Substitutions in a minibinder against the 18 kDa Sin3-associated polypeptide

The target was the 18 kDa Sin3-associated polypeptide from Mesangiospermae.

Target sequence: MNDGGPKRQGGRPLPPPPRGPPPPSSRPRLEPVDREKTCPLLLRVFTKIGSHHSMDDFSVRGKEPKDEVQIYTWKDATLRELTDLVKEVAPAARRRNAKLSFAFVFPDKNGRFKVQEVGKTLSYGTGRLDDGKALADLGFEIGDYLDVAIL

Starting binder: SEKEELRRELEILRRALEELEEENEEGEEEIEREIEELERRIRRVGREIEDLPEGSRRGLRRIKREIMELIRDLNEAQAELRRIKRRLQR

In silico complex, binder last:
Amino acid sequence: MNDGGPKRQGGRPLPPPPRGPPPPSSRPRLEPVDREKTCPLLLRVFTKIGSHHSMDDFSVRGKEPKDEVQIYTWKDATLRELTDLVKEVAPAARRRNAKLSFAFVFPDKNGRFKVQEVGKTLSYGTGRLDDGKALADLGFEIGDYLDVAIL
Amino acid sequence: SEKEELRRELEILRRALEELEEENEEGEEEIEREIEELERRIRRVGREIEDLPEGSRRGLRRIKREIMELIRDLNEAQAELRRIKRRLQR
């Protein structure tokens, strides 16, 4: 059934989850998304070398910065996963010493856009800084943009 | 097969649209119109999948593009509902 398709990993049933007792946890966590059964979100990603975009750059719908990249992902995507995706499309992010600062872009209750920093990663360096934090853990809401400062 | 993968992707979209409809608890008319339009487009894409000639690469690419556009538009409808709910919380 899946042998002839270009998308091989989405066609097999997942094994049943383990039935052991849950580990202790001192904080809430997002449950993993079943990516084979969940509609992806289209994440609009804006990158800038040296700093984040200002909130004025987003103040008019349709006039957002032109350096947008669109990626498909899920709410359980971590900042490490997003870093690797940004590196595929932004050469500056592949620099040996690059650090990526992530911000969510959204309108507040008064319609004024905000650029709210939510975490940082190193371009090279698994498990450091905010690598393990997922979009949902960081308060991502559907409709938010992602602004990435490449430092 | 390629058709079976397209059918799976479309079913994922249909379920996400049902979830959006359930989330539209207050029955916002703007969201209802978007849901109805998305439902029509999903049905049309479903027919296009079934009519796709075996081995048609051009047709396959067109349908994949339509599915990506549906994902985009569903995301926009979800975002709009989120904005409406934030406004109503004032």

Every structure and outcome here came from computer prediction, with nothing measured in a lab.

1. The first mutant combined I71W and R83Q, and it ranked far worse than the starting design. Binder I71, on helix 3, had nestled against target C39, P40 and Y72, and the model could no longer place the binder reliably. Tryptophan may have been too bulky there. R83Q removed a positive charge near target R61, which looked harmless, but its own effect could not be separated.

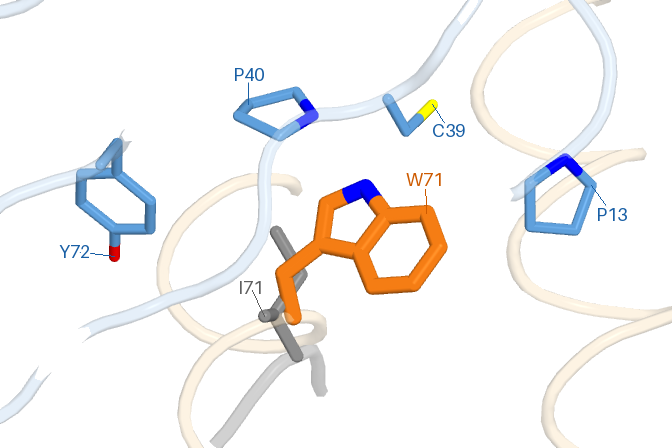
I71W beside target P13, C39, P40 and Y72, with the old side chain gray, the new one orange and target residues blue. The close-ups each come from a single predicted structure, whose polar contacts are dashed; a bond that most other predictions lack is treated as absent in the text.

2. With E5S, M68F, L74M and N75M, predicted binding was greatly reduced, and no dependable complex emerged. Binder N75 had rested against target L41 and hydrogen-bonded to the L42 backbone, a bond that methionine's side chain cannot readily make. Binder M68 had leaned on target Y72, L74 had grazed target C39, and E5 had no lasting partner. Losing the hydrogen bond was one plausible cause.

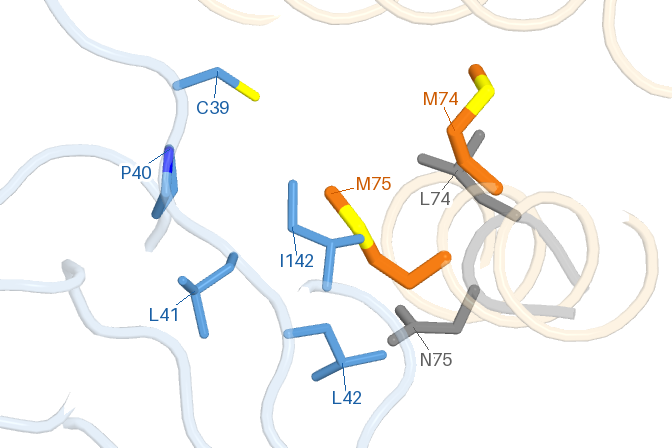
N75M and L74M near target C39, P40, L41, L42 and I142.

3. The pair A16F and K64L was strongly disfavored by the calculation, which left the binder's position uncertain. Binder A16, on helix 1, had sat against target C39, whereas K64 had made no regular contact. Putting a ring where a methyl group had fitted was the likelier problem.

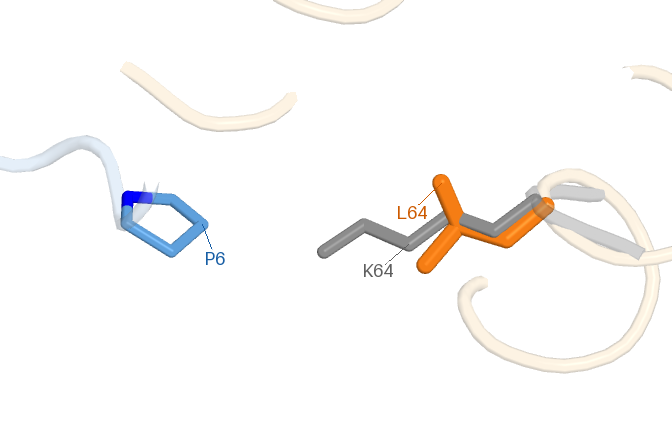
K64L near target P6, with the mutant laid onto the earlier design's pose.

4. A mutant carrying E9N, R72K, L74T and A79S ranked worse. Binder K72 still lay against target L42, S79 still brushed target I142 and G143, and position 9 stayed out of contact. T74 lost leucine's faint touch on target C39. Elsewhere, binder R86 traded a hydrogen bond to the target P107 backbone for a salt bridge with target E141. These small shifts did not clearly explain the decline.

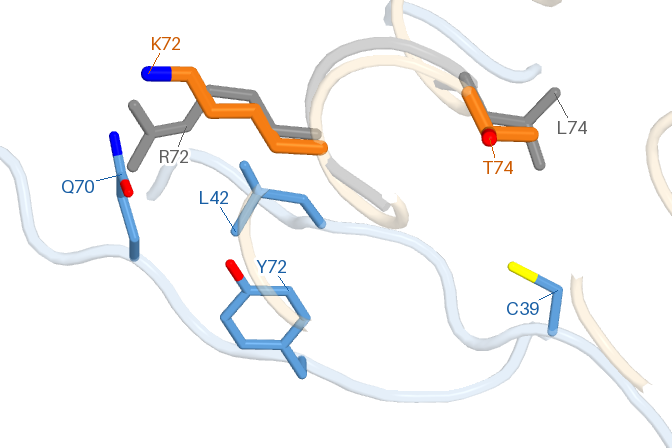
R72K and L74T with target C39, L42, Q70 and Y72.

5. E23A together with R86K improved predicted binding. Binder K86, on helix 3, formed a salt bridge with target E141 in place of arginine's bond to the P107 backbone, while position 23 stayed off the interface. The backbone of binder M68 also gained a hydrogen bond to target Y72, and binder N75 reached target I142. Since mutant 4 had made a similar bridge and ranked worse, better seating of the whole helix may have mattered more. Both substitutions were kept, making this the best design so far.

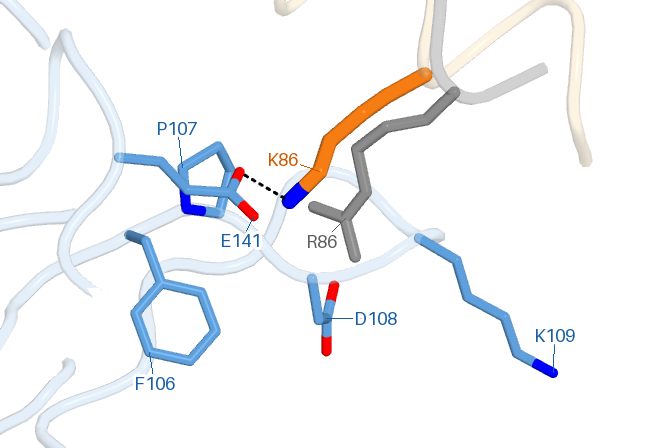
R86K beside target F106, P107, D108, K109 and E141.

6. After E9Q, I12Y, A79Y and R82D, the modelled interaction was much weaker than in mutant 5, with no trustworthy arrangement. Binder R82 had made salt bridges with target E141 and D144 and a hydrogen bond to the I142 backbone, so aspartate would probably be repelled there. Binder E9 had by then paired with target R19, which needed its charge. The tyrosines may also have crowded I12's site on target K37, T38 and C39, and A79's beside target I142 and G143.

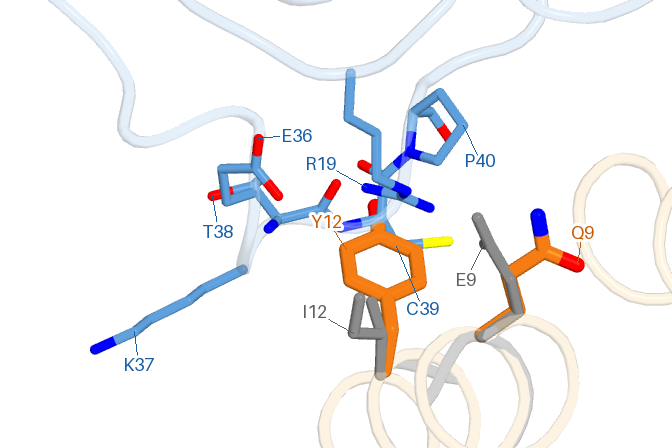
I12Y and E9Q near target R19, K37, T38 and C39, with the mutant laid onto the earlier design's pose.

7. E9S, A16V, R61H and M68N made the binder far less likely to bind, by the model, and its placement became unreliable. Binder M68 had lain against target P16 and Y72, ring surfaces that a short, polar asparagine would be expected to cover poorly. E9S removed the charge facing target R19, and A16V added bulk beside target C39. The binder's own R61 had no persistent contact, leaving three reasonable suspects.

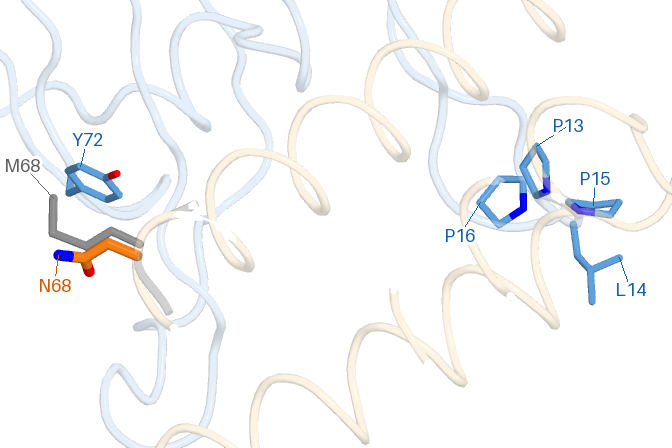
M68N beside target P13, L14, P15, P16 and Y72.

8. Pairing E9D with I71W ranked far worse than the best design so far, and the model did not settle on a complex. Aspartate kept the charge that binder E9 had offered target R19, though with less reach. Tryptophan at binder position 71 had now fared badly with two different partners, strengthening the suspicion that it did not fit against target C39, P40 and Y72.

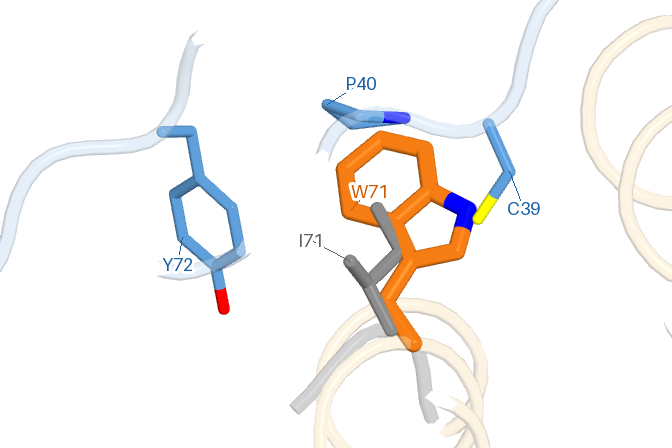
I71W against target C39, P40 and Y72.

9. Predicted binding fell sharply with I71G and N75D, and no credible docking remained. Glycine removed the binder side chain covering target C39, P40 and Y72, and it tends to loosen helices. Binder N75 had been hydrogen-bonding to the backbones of target P40 and L42. Aspartate cannot donate such bonds and would put a charge beside target L41, L42 and I142. Either substitution might have been enough.

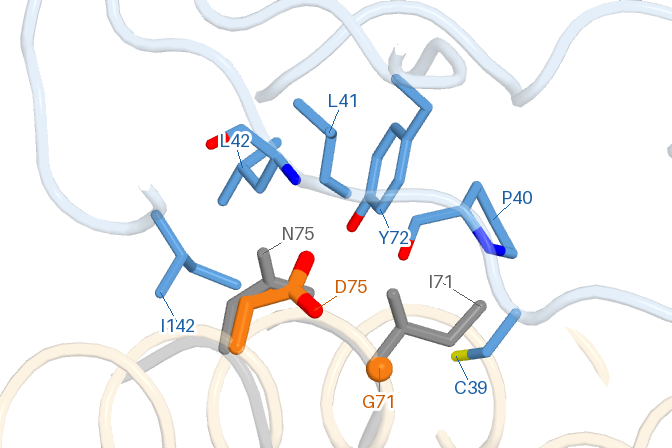
N75D and I71G among target C39, P40, L41, L42, Y72 and I142, with the mutant laid onto the earlier design's pose.

10. The calculation heavily disfavored I12Y, E69D, A79M and R82M, giving no reliable binding geometry. Methionine at binder position 82 kept a long side chain but could not pair with target E141 and D144. Tyrosine again replaced the compact binder I12 against target K37, T38 and C39, and position 79 again grew beside target I142 and G143. Binder E69 had no regular partner, so it was the least likely cause.

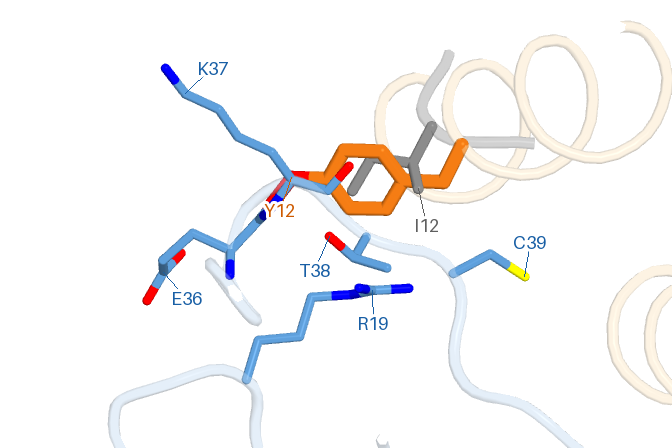
I12Y near target R19, E36, K37, T38 and C39.

11. I71K with N75Y ranked far worse. Binder K71 still met target Y72 but lost C39 and P40. Binder Y75 lay along target L41, L42, I142 and G143 and hydrogen-bonded to the G143 backbone, giving up asparagine's bonds to P40 and L42. The new contacts apparently could not make up for the lost nonpolar fit and the original backbone bonds.

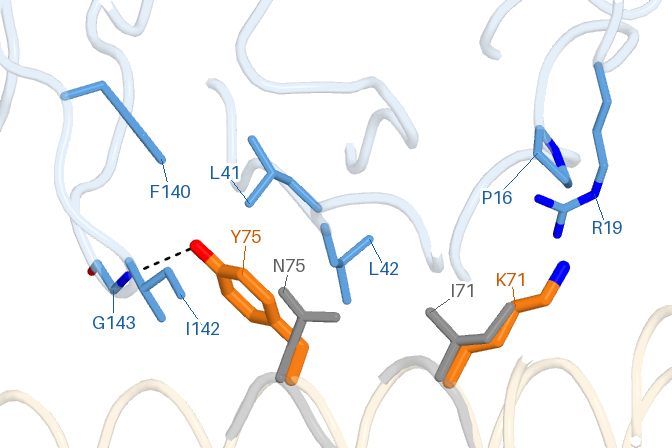
N75Y and I71K with target P16, R19, L41, L42, I142 and G143.

12. The modelled interaction became much weaker with N75L and R82K, and the binder had no well-defined position. Leucine is about the size of asparagine but cannot hydrogen-bond to the backbone of target P40 or L42. Lysine kept the charge at binder position 82, but it lacks the broad guanidinium group that had probably let arginine engage target E141, D144 and the I142 backbone at once.

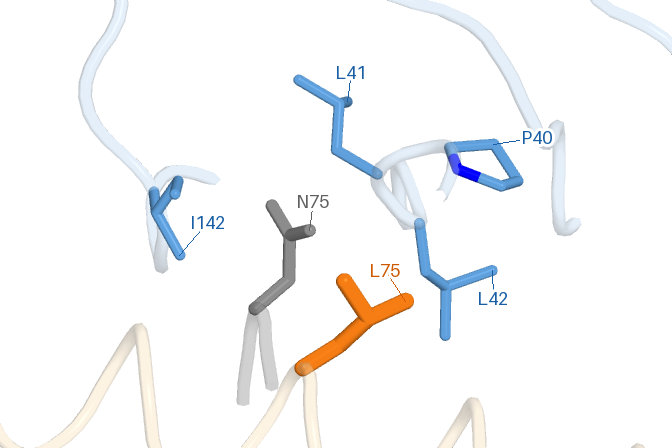
N75L beside target P40, L41, L42 and I142.

13. R40E plus M68F reduced predicted binding. Binder F68 only skimmed target Y72, losing methionine's contact with target P16 and the backbone hydrogen bond to Y72. The salt bridge between binder E9 and target R19 disappeared too. Position 40, on helix 2, was away from the target before and after, so an awkward fit of the rigid ring seemed the better explanation.

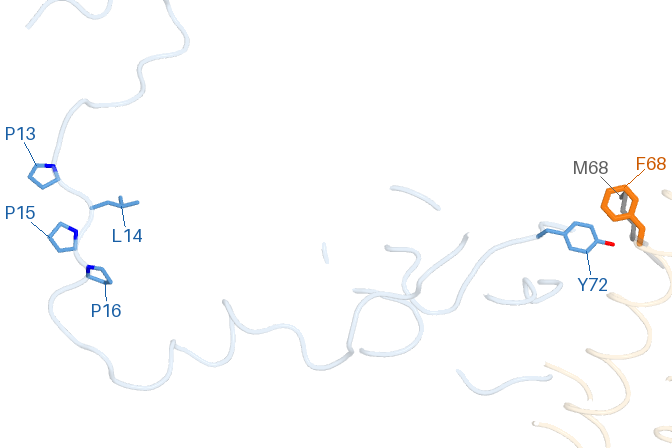
M68F beside target P13, L14, P15, P16 and Y72.

14. By the model, a mutant with I12V and A79L was much less likely to bind, and it could not be positioned with any certainty. Valine trimmed a carbon from the binder side chain lying on target K37, T38 and C39. Leucine added bulk where binder A79 had just reached target I142 and G143. A gap at one site or crowding at the other could have been responsible.

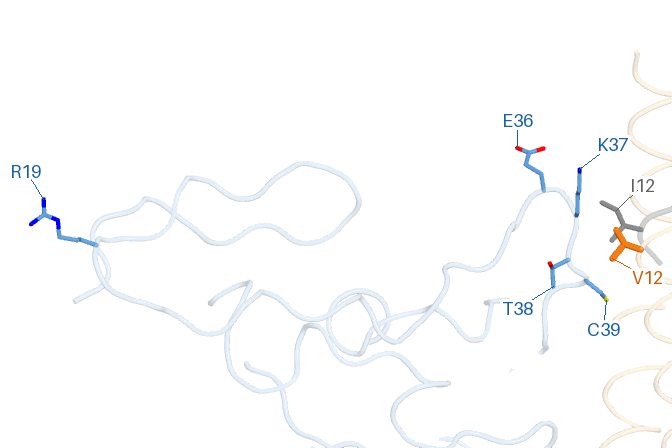
I12V near target R19, E36, K37, T38 and C39.

15. M68L and R90Q together ranked better. Binder L68 kept the contacts with target P16 and Y72, along with the backbone hydrogen bond to Y72. At the binder's C-terminus, Q90 touched target K109 more lightly than arginine had. Leucine may have fitted more neatly, or removing a positive charge beside that lysine may have helped, but the contacts did not settle it. With both substitutions carried forward, this became the best design so far.

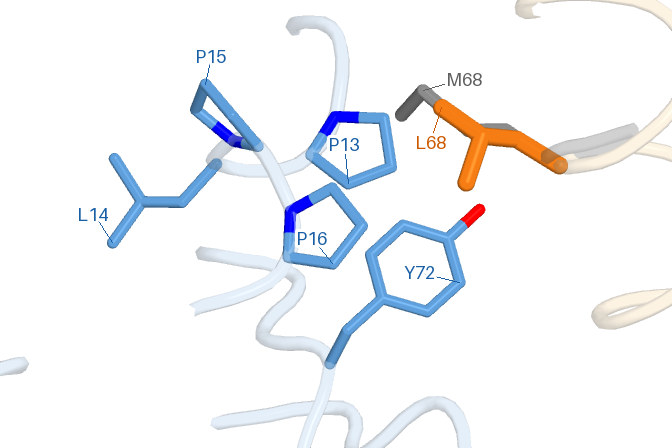
M68L beside target P13, L14, P15, P16 and Y72.

16. The combination of L13V, E26I, E48R and N75T was favored by the calculation over mutant 15, and all four were kept. Binder T75 held on to the hydrogen bond with the target L42 backbone and lay against target L42 and I142, while letting go of P40 and L41. Threonine's hydroxyl and methyl groups plausibly suited this mix of exposed backbone and nonpolar side chains. Binder V13 grazed target C39 as leucine had, and positions 26 and 48 stayed off the interface. No single substitution could be given the credit.

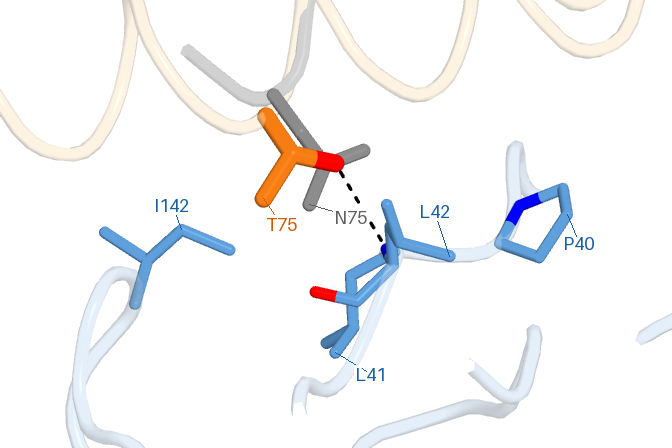
N75T beside target P40, L41, L42 and I142.

Mutant 16 was the best design overall. It carried L13V, E23A, E26I, E48R, M68L, N75T, R86K and R90Q, had a confidently predicted interface, and ranked far better than the start.

Final binder: SEKEELRRELEIVRRALEELEEANEIGEEEIEREIEELERRIRRVGRRIEDLPEGSRRGLRRIKREILELIRDLTEAQAELRRIKKRLQQ

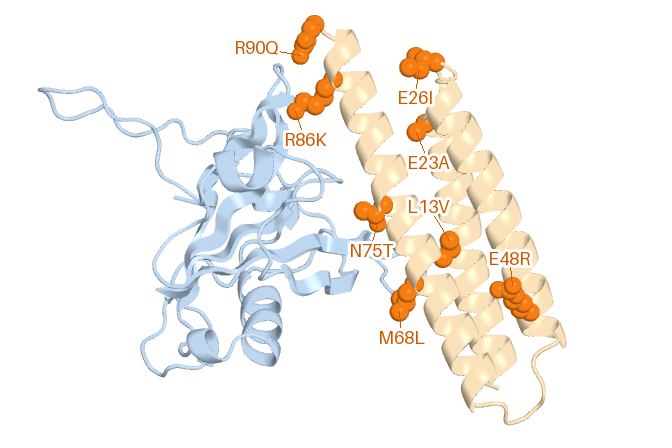
The whole final complex, with the target pale blue, the binder pale orange and side chains that differ from the start as orange spheres.

Because every mutant changed several residues, the preferences at individual positions remained inferences. The predictions favored a compact nonpolar patch on the binder, with I12 and A16 against the target's K37 to C39 loop, I71 over target C39, P40 and Y72, and leucine or methionine at 68 against target Y72. At binder position 75 they favored a small, neutral, polar side chain, threonine or asparagine, that could hydrogen-bond to the target L42 backbone. Binder R72 and Q78 flanked it, resting on target L42 and I142, while R82 supplied the positive charge for target E141 and D144.

The predictions disfavored mutants with aromatic rings at binder positions 12, 16, 68, 71 or 75, with glycine or lysine at 71, or with anything larger than alanine at 79. The same held for those that lost the L42 backbone bond or replaced R82, even with lysine.